Scientist: A lone tryptophan sits in a loop at this site on an anti-sigma factor antagonist from Streptomycetaceae, and the binder is a nanobody.

The target sequence is: MVSAQDGWPGSGSSGGGRFTVTARPGPEPGIVVVELAGELDHDTAEPLRTALDDAVASGARRILVDCAELLFCDSTGLNVLLRARLAAQDTEARVELVALRPQVARMLVITGAGAVFPRYASLGEALAGPRQE

The starting nanobody is: QVQLQESGGGLVQPGGSLRLSCAASGFTLSKFAMSWVRQAPGEGREWVSDILGNGGRTFYADSVKGRFTIARDNVKNTLYLLMDSLKSDDTAVYYCARAVGFIGGTPREYAHWGQGTQVTVSS

Folding the sequences together gives this model.
């Protein structure tokens, strides 16, 4: 068994800015965990767009977006997530949201986007939930 | 129905070259991660190379780096493995496969396999 030469595609920037994205493997093949921290808006969205595109391109079946440290998300951030959801459907994959903070969760409800993403209260619940793989 | 069919294998002398083809049907090749995997007689499967969907980033096992090139033709919906400087250790059945959830290469899972094509490197 041989690993990829440079690690996971789309592994995020670790920059000290207002927003960071880290992509890593889940505990099973086909699961990618994309961890968000900070403020997601039009100025900070590109690392997330890249990480999600790479996760889809690498054959992920479940892309778990861990929002435990996501403090803010505007319409640009939401559109990045929605576009990734559509791209994932083309490859029979799903984008799922995990551990949304109340403020961000309310934004999803107000915009009507909450109904289109599977959601879990925690990463542990997402990984142990109904077998969706 | 997803189908993958390899061709282009054969007998070649050490130092020689071959180009393997994998014709894909039932899906758009360029949207998926694709792999070449080989299996020598009596051995387990050995990953050879990947090409990712969309942007087409490529990866190679250390044993073939610099000698093999993975490529695809999106118009023909066909994956290729160009093999140069072949060695006896390259003797194996070569399979193309649609990869699932690739990260660091381990553990790898594959959703669909071709039938395989035999490559024999013999003096």
């Amino acid at each position: 068994m041989v690993s990829a030469q440079d690690g996971w595609p789309g592994s995020g920037s670790s920059g000290g800015g207002r927003f960071t994205v880290t992509a890593r493997p889940g505990p099973e093949p086909g699961i990618v965990v994309v961890e968000l921290a900070g403020e997601l808006d039009h100025d900070t969205a590109e690392p997330l767009r890249t990480a999600l595109d790479d996760a889809v391109a690498s054959g992920a079946r479940r892309i778990l977006v861990d929002c435990a440290e996501l403090l803010f998300c505007d319409s640009t951030g939401l559109n990045v997530l929605l576009r990734a959801r559509l791209a994932a459907q083309d490859t029979e994959a799903r984008v799922e949201l995990v551990a949304l903070r109340p403020q961000v969760a309310r934004m999803l409800v107000i915009t009507g986007a909450g109904a289109v993403f599977p959601r879990y209260a925690s990463l542990g619940e997402a990984l142990a939930g109904p077998r969706q793989e | 129905q997803v189908q993958l069919q390899e061709s282009g294998g054969g007998l070649v002398q050490p130092g020689g070259s071959l180009r393997l083809s994998c014709a894909a049907s039932g899906f758009t090749l360029s949207k998926f991660a694709m792999s070449w995997v080989r299996q020598a007689p009596g051995e387990g499967r050995e990953w050879v190379s990947d090409i990712l969907g969309n942007g087409g980033r490529t990866f190679y096992a250390d044993s073939v780096k610099g000698r093999f090139t993975i490529a695809r033709d999106n118009v023909k919906n066909t994956l290729y493995l160009l093999m140069d400087s072949l060695k006896s250790d390259d003797t194996a059945v070569y399979y193309c496969a649609r990869a699932v959830g690739f990260i660091g290469g381990t553990p790898r899972e594959y959703a669909h396999w071709g039938q395989g094509t035999q490559v024999t490197v013999s003096s």

How do they meet?

Colleague: That tryptophan, Trp8, lies against Phe102 and Ile103 of the nanobody's CDR3 loop, numbering each chain sequentially. CDR1 meets target Asp90 and Thr91, while CDR2 meets the helix carrying target Asp54 and Ala57. All structures and binding effects here are computed rather than measured, so they may be mistaken.

Scientist: What does V100I/I103V do in CDR3?

Colleague: Predicted binding is essentially unchanged, so the starting design remains the running best. Binder residue 100 rests on target Arg61 either way. Shortening residue 103 trades target Trp8 and Pro25 for Ser58, while binder Leu52 picks up target Ala57 and binder Phe102 picks up Ala23 and Arg24. The gains and losses may cancel.

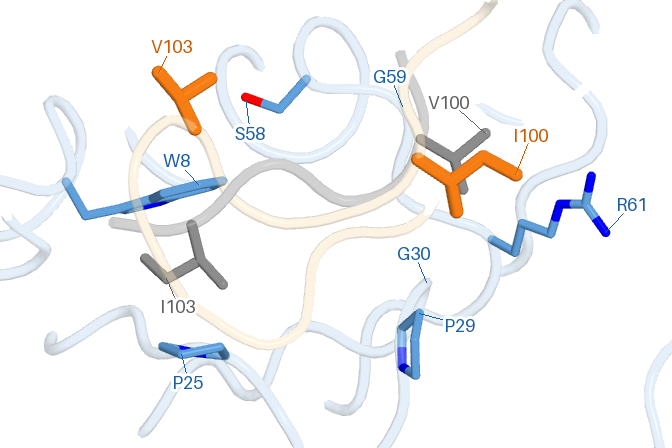
V100I/I103V, with old side chains in gray, new ones in orange, and target residues including Trp8, Pro25, Ser58 and Arg61 in blue. These views use one predicted model apiece and draw its polar contacts as dashes; only those that persist from model to model count as bonds in the text.

Scientist: And V100I/T106Q?

Colleague: Predicted affinity increases, and this candidate becomes the running best. Binder Ile100 lies against target Arg61 as valine does, and residue 106 has no lasting target contact in either form. The contacts don't explain the gain, and neither mutation can take the credit alone.

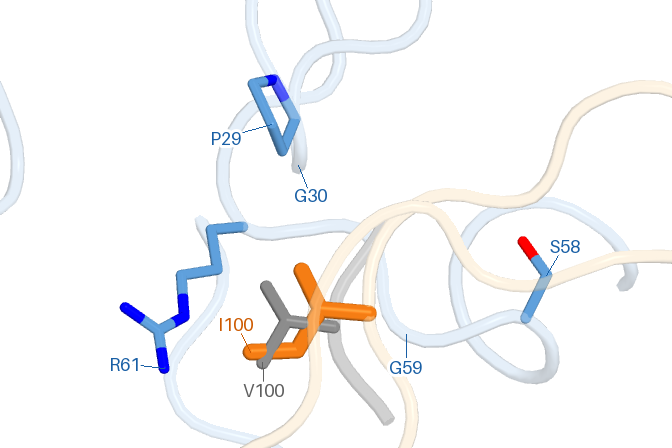
V100I with target Pro29, Gly59 and Arg61.

Scientist: What about K31L/N54S, in CDR1 and CDR2?

Colleague: Predicted binding is greatly reduced. In the running best, binder Lys31 forms a salt bridge with target Asp90, and binder Asn54 only grazes target Ala57. The candidate cannot be placed reliably. Leucine cannot pair with a charge, which may matter, but the two mutations aren't separated.

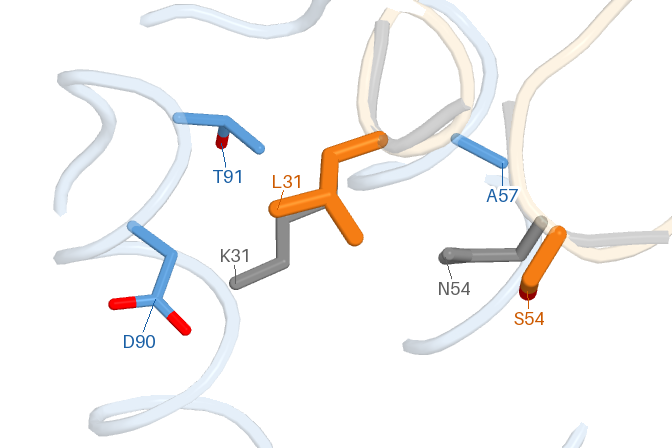
K31L/N54S laid onto the earlier design's pose, with target Ala57, Asp90 and Thr91.

Scientist: How does F102I fare in CDR3?

Colleague: Predicted affinity is much higher, and the mutation is kept. Going in, binder Phe102 rests against target Ser58. Isoleucine keeps that contact and adds a hydrogen bond between their backbones, while binder Ile100 gains target Pro29. The smaller, branched side chain probably lets the loop settle against the helix end.

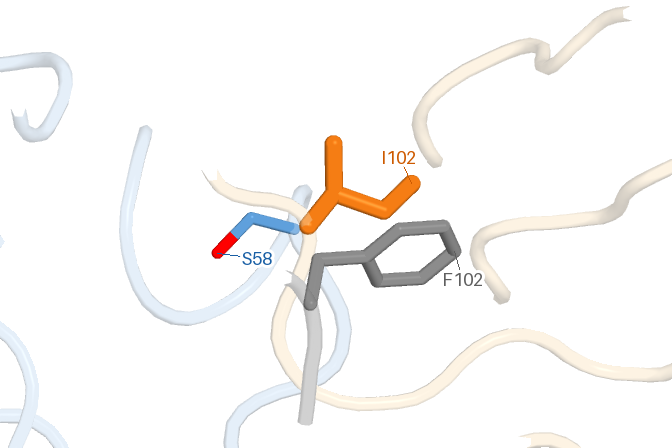
F102I with target Ser58.

Scientist: What happens with A111D, further along CDR3?

Colleague: It is computed to be favorable and joins the running best. Alanine has no steady partner, whereas aspartate forms a salt bridge with target Arg61. That seems to outweigh the like charge of nearby target Glu92 and two losses: binder Lys31's bridge to target Asp90, and binder Leu52's contact with target Ser58.

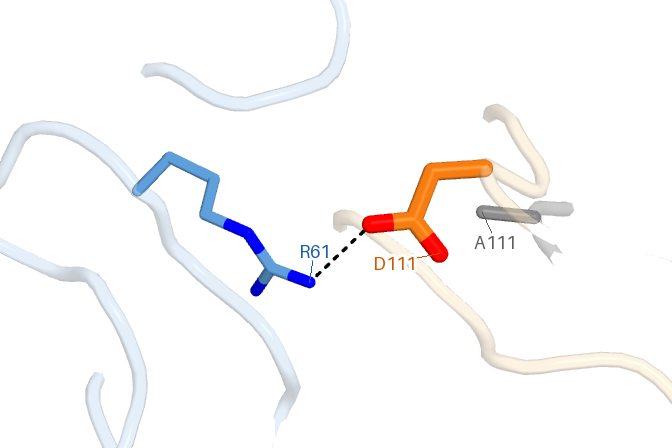
A111D with target Arg61.

Scientist: And R108A, in the same loop?

Colleague: Predicted affinity decreases, so arginine stays. Binder Arg108 hydrogen-bonds to the backbone of target Gly26 and Glu28 and leans on Pro29. Alanine keeps only the proline contact, and binder Ile100 loses its own. The Lys31 bridge to target Asp90 returns, apparently without making up for the missing hydrogen bonds.

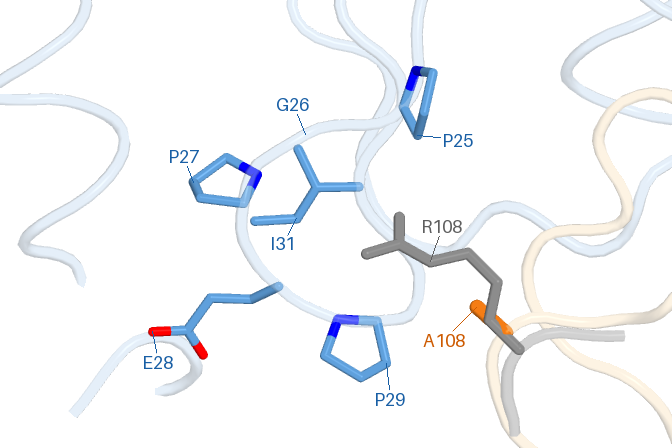
R108A with target Gly26, Glu28 and Pro29.

Scientist: What comes of A99D/I103V, both in CDR3?

Colleague: Predicted affinity is far lower. Before the change, binder Ala99 brushes target Gly59 and Arg61, and binder Ile103 lies on target Trp8 and Pro25. Afterward, no dependable pose emerges. A charge may be hard to accommodate at 99, or valine may be too short at 103, but the pair leaves that open.

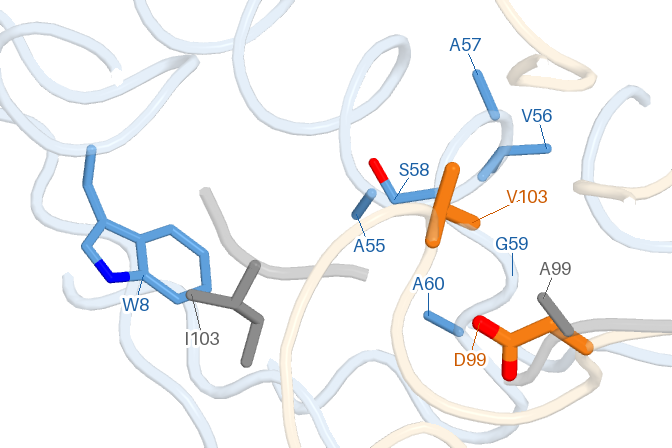
A99D/I103V laid onto the earlier design's pose, with target Trp8, Ser58 and Gly59.

Scientist: What does F59H do in CDR2?

Colleague: Predicted binding is reduced. Neither side chain holds a contact with the target, yet the nanobody shifts. Binder Ile102 loses its packing against target Ser58, and binder Arg108 loses its hydrogen bonds. In exchange, binder Lys31 bridges to target Asp90 and binder Gln106 reaches target Pro25. The effect looks indirect.

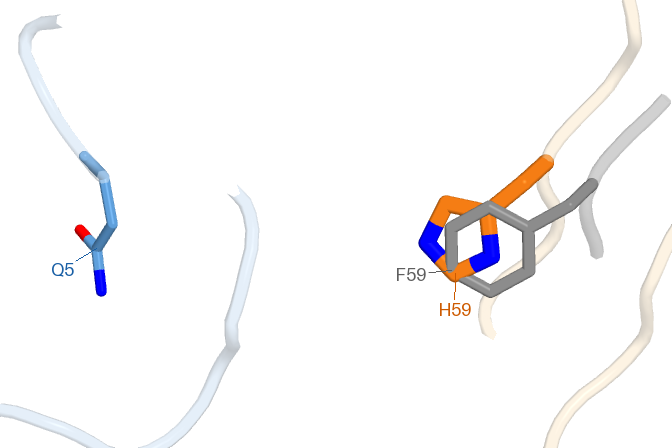
F59H with target Gln5.

Scientist: And F59G?

Colleague: This too is computed to be unfavorable, so binder Phe59 stays. Glycine has no steady target partner either, and the contacts offer no explanation. Phenylalanine might support the nanobody's own structure in a way neither replacement can.

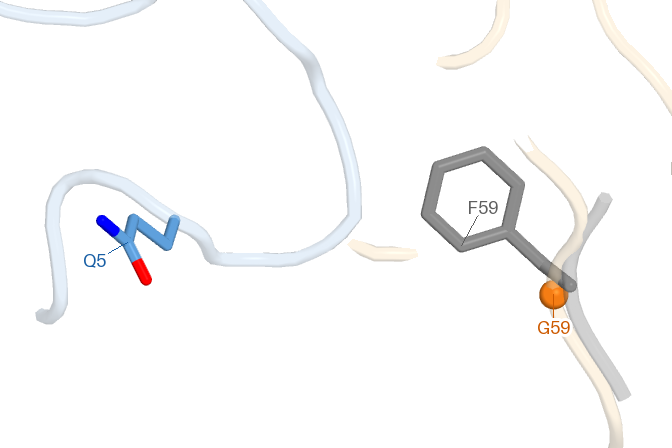
F59G with target Gln5.

Scientist: How about F32H/G104E, in CDR1 and CDR3?

Colleague: Predicted affinity decreases sharply. Binder Phe32 covers target Thr91 and Glu92, while histidine keeps only Thr91. Residue 104 has no stable contact before or after. The pose moves, bringing binder Ile103 onto target Val32 but costing the binder its Ile102 packing and Arg108 hydrogen bonds. Either mutation could be responsible.

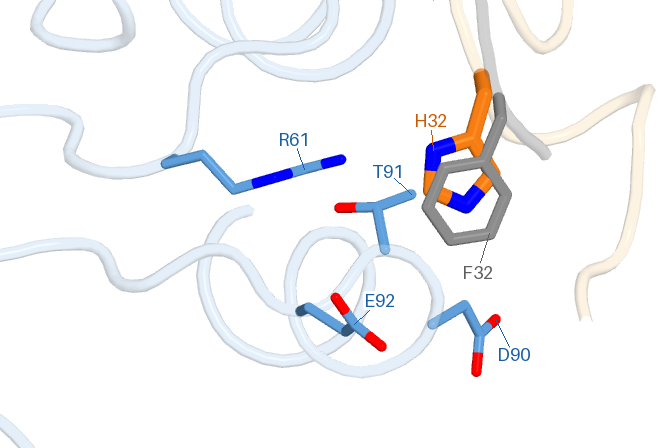
F32H with target Thr91 and Glu92.

Scientist: What about F32D by itself?

Colleague: It is computed to be strongly unfavorable. The ring that lies across target Thr91 and Glu92 is gone, and the model finds no convincing arrangement. A short, negative side chain is plausibly a poor match beside target Asp90 and Glu92.

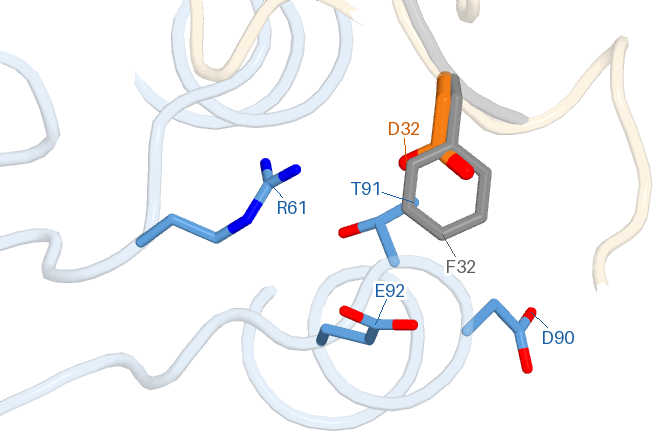
F32D laid onto the earlier design's pose, with target Asp90, Thr91 and Glu92.

Scientist: What follows from G101F in CDR3?

Colleague: Predicted binding is severely reduced. The backbone of binder Gly101 hydrogen-bonds to the backbones of target Ser58 and Gly59. With phenylalanine, the nanobody's position is uncertain. Such a close approach of main chains probably leaves no room for a ring.

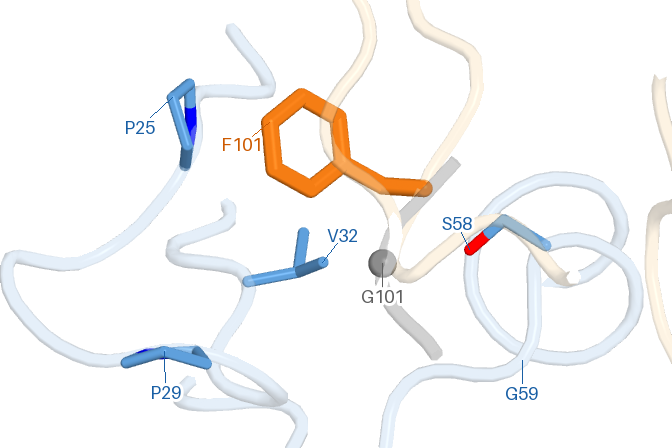
G101F with target Pro29, Ser58 and Gly59.

Scientist: And R108V?

Colleague: Predicted affinity is much lower. Valine keeps none of arginine's contacts with target Gly26, Glu28 and Pro29. As the pose shifts, binder Ile100 leaves target Pro29 and binder Ile102 stops packing against target Ser58, although the binder's Lys31 bridge returns. Like alanine, valine lacks the reach and hydrogen-bond donors that this target loop seems to need.

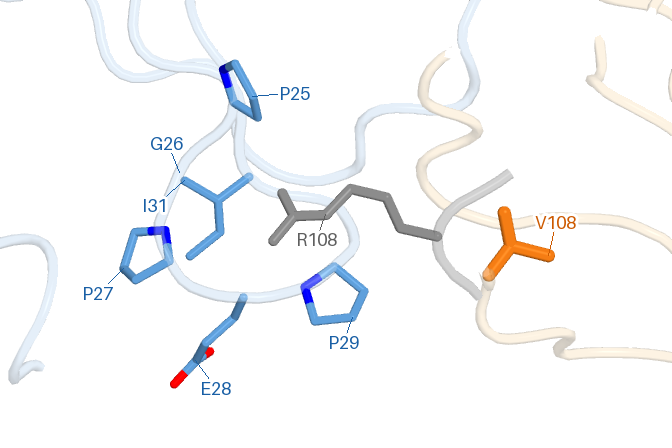
R108V with target Gly26, Glu28 and Pro29.

Scientist: How does L52I fare in CDR2?

Colleague: There is a large decrease in predicted affinity. Both isomers touch target Ala57, but the nanobody moves. Binder Gly101 loses its hydrogen bond to target Gly59, Arg108 its bond to target Glu28, and Ile102 its packing against target Ser58, while Lys31 bridges to target Asp90 again. Side-chain shape here may affect how CDR3 is seated.

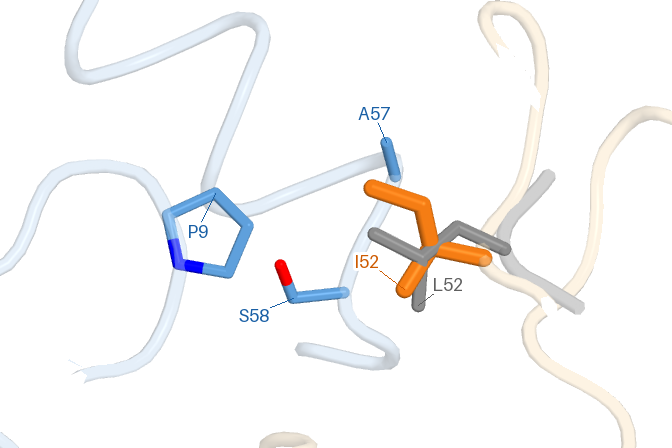
L52I with target Ala57 and Ser58.

Scientist: What does G101S do?

Colleague: It is computed to be highly unfavorable. Serine keeps the backbone bond to target Ser58 and touches Gly30, but loses the bond to Gly59. In the altered pose, binder Arg108 lets go of the target loop. Binder Lys31, Ile103 and Gln106 gain contacts with target Asp90, Val32 and Pro25, respectively, without compensating. Even a small side chain seems too much at 101.

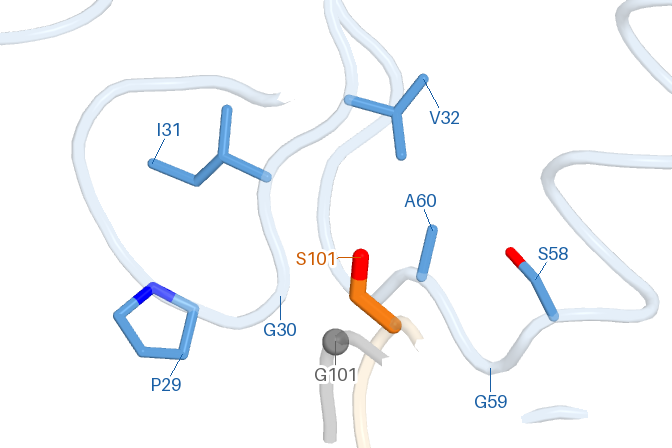
G101S with target Gly30, Ser58 and Gly59.

Scientist: And L52Q?

Colleague: Predicted binding is greatly reduced. Glutamine keeps leucine's contact with target Ala57 and adds Ser58, while binder Ile100 loses target Pro29. Those changes hardly explain so large a drop. Taken with L52I, it suggests that both leucine's shape and its nonpolar character matter.

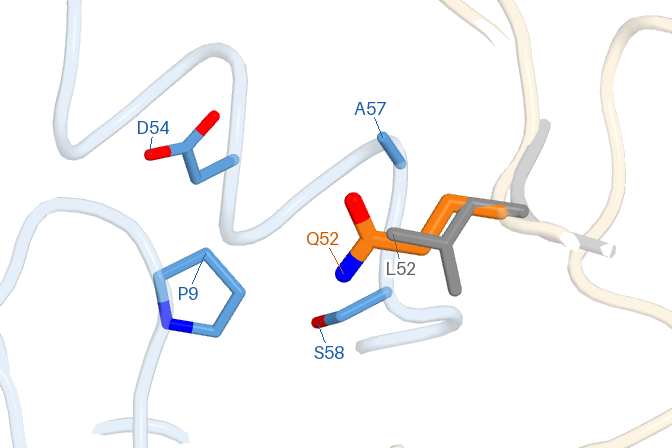
L52Q with target Asp54, Ala57 and Ser58.

Scientist: Which design is best overall?

Colleague: The one carrying V100I/F102I/T106Q/A111D. Its predicted affinity is far higher than the starting design's, with moderate confidence in the modelled interface.

Its sequence is: QVQLQESGGGLVQPGGSLRLSCAASGFTLSKFAMSWVRQAPGEGREWVSDILGNGGRTFYADSVKGRFTIARDNVKNTLYLLMDSLKSDDTAVYYCARAIGIIGGQPREYDHWGQGTQVTVSS

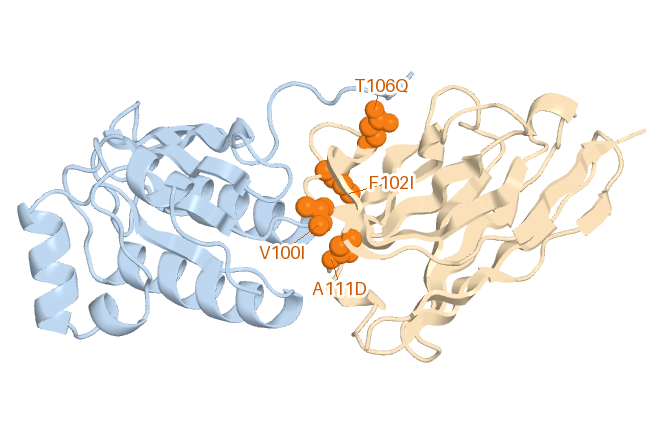
The whole final complex, with the target in pale blue, the binder in pale orange, and side chains that differ from the start as orange spheres.

Scientist: So what does this target want from a binder?

Colleague: The predictions favor a CDR3 whose backbone pairs with target Ser58 and Gly59, using glycine at 101 and isoleucine rather than phenylalanine at 102. They favor arginine at 108 to bond with the backbone of target Gly26 and Glu28, and aspartate at 111 facing target Arg61. Isoleucines at 100 and 103 cover target Pro29 and Arg61, and Trp8 and Pro25, respectively, though their separate contributions are unresolved.

Outside CDR3, they favor binder Phe32 over target Thr91 and Glu92, binder Leu52 against target Ala57, and binder Phe59 despite its lack of steady contact. Binder Gly53 also hydrogen-bonds to target Ala57, and binder Arg57 and Arg98 pair with target Asp54 and Glu92, but no candidate varies them.

The predictions argue against a side chain at 101, a short nonpolar residue at 108, an acid at 32, and even a conservative swap at 52. Regaining the salt bridge to target Asp90 is not expected to pay when CDR3 loses its hold.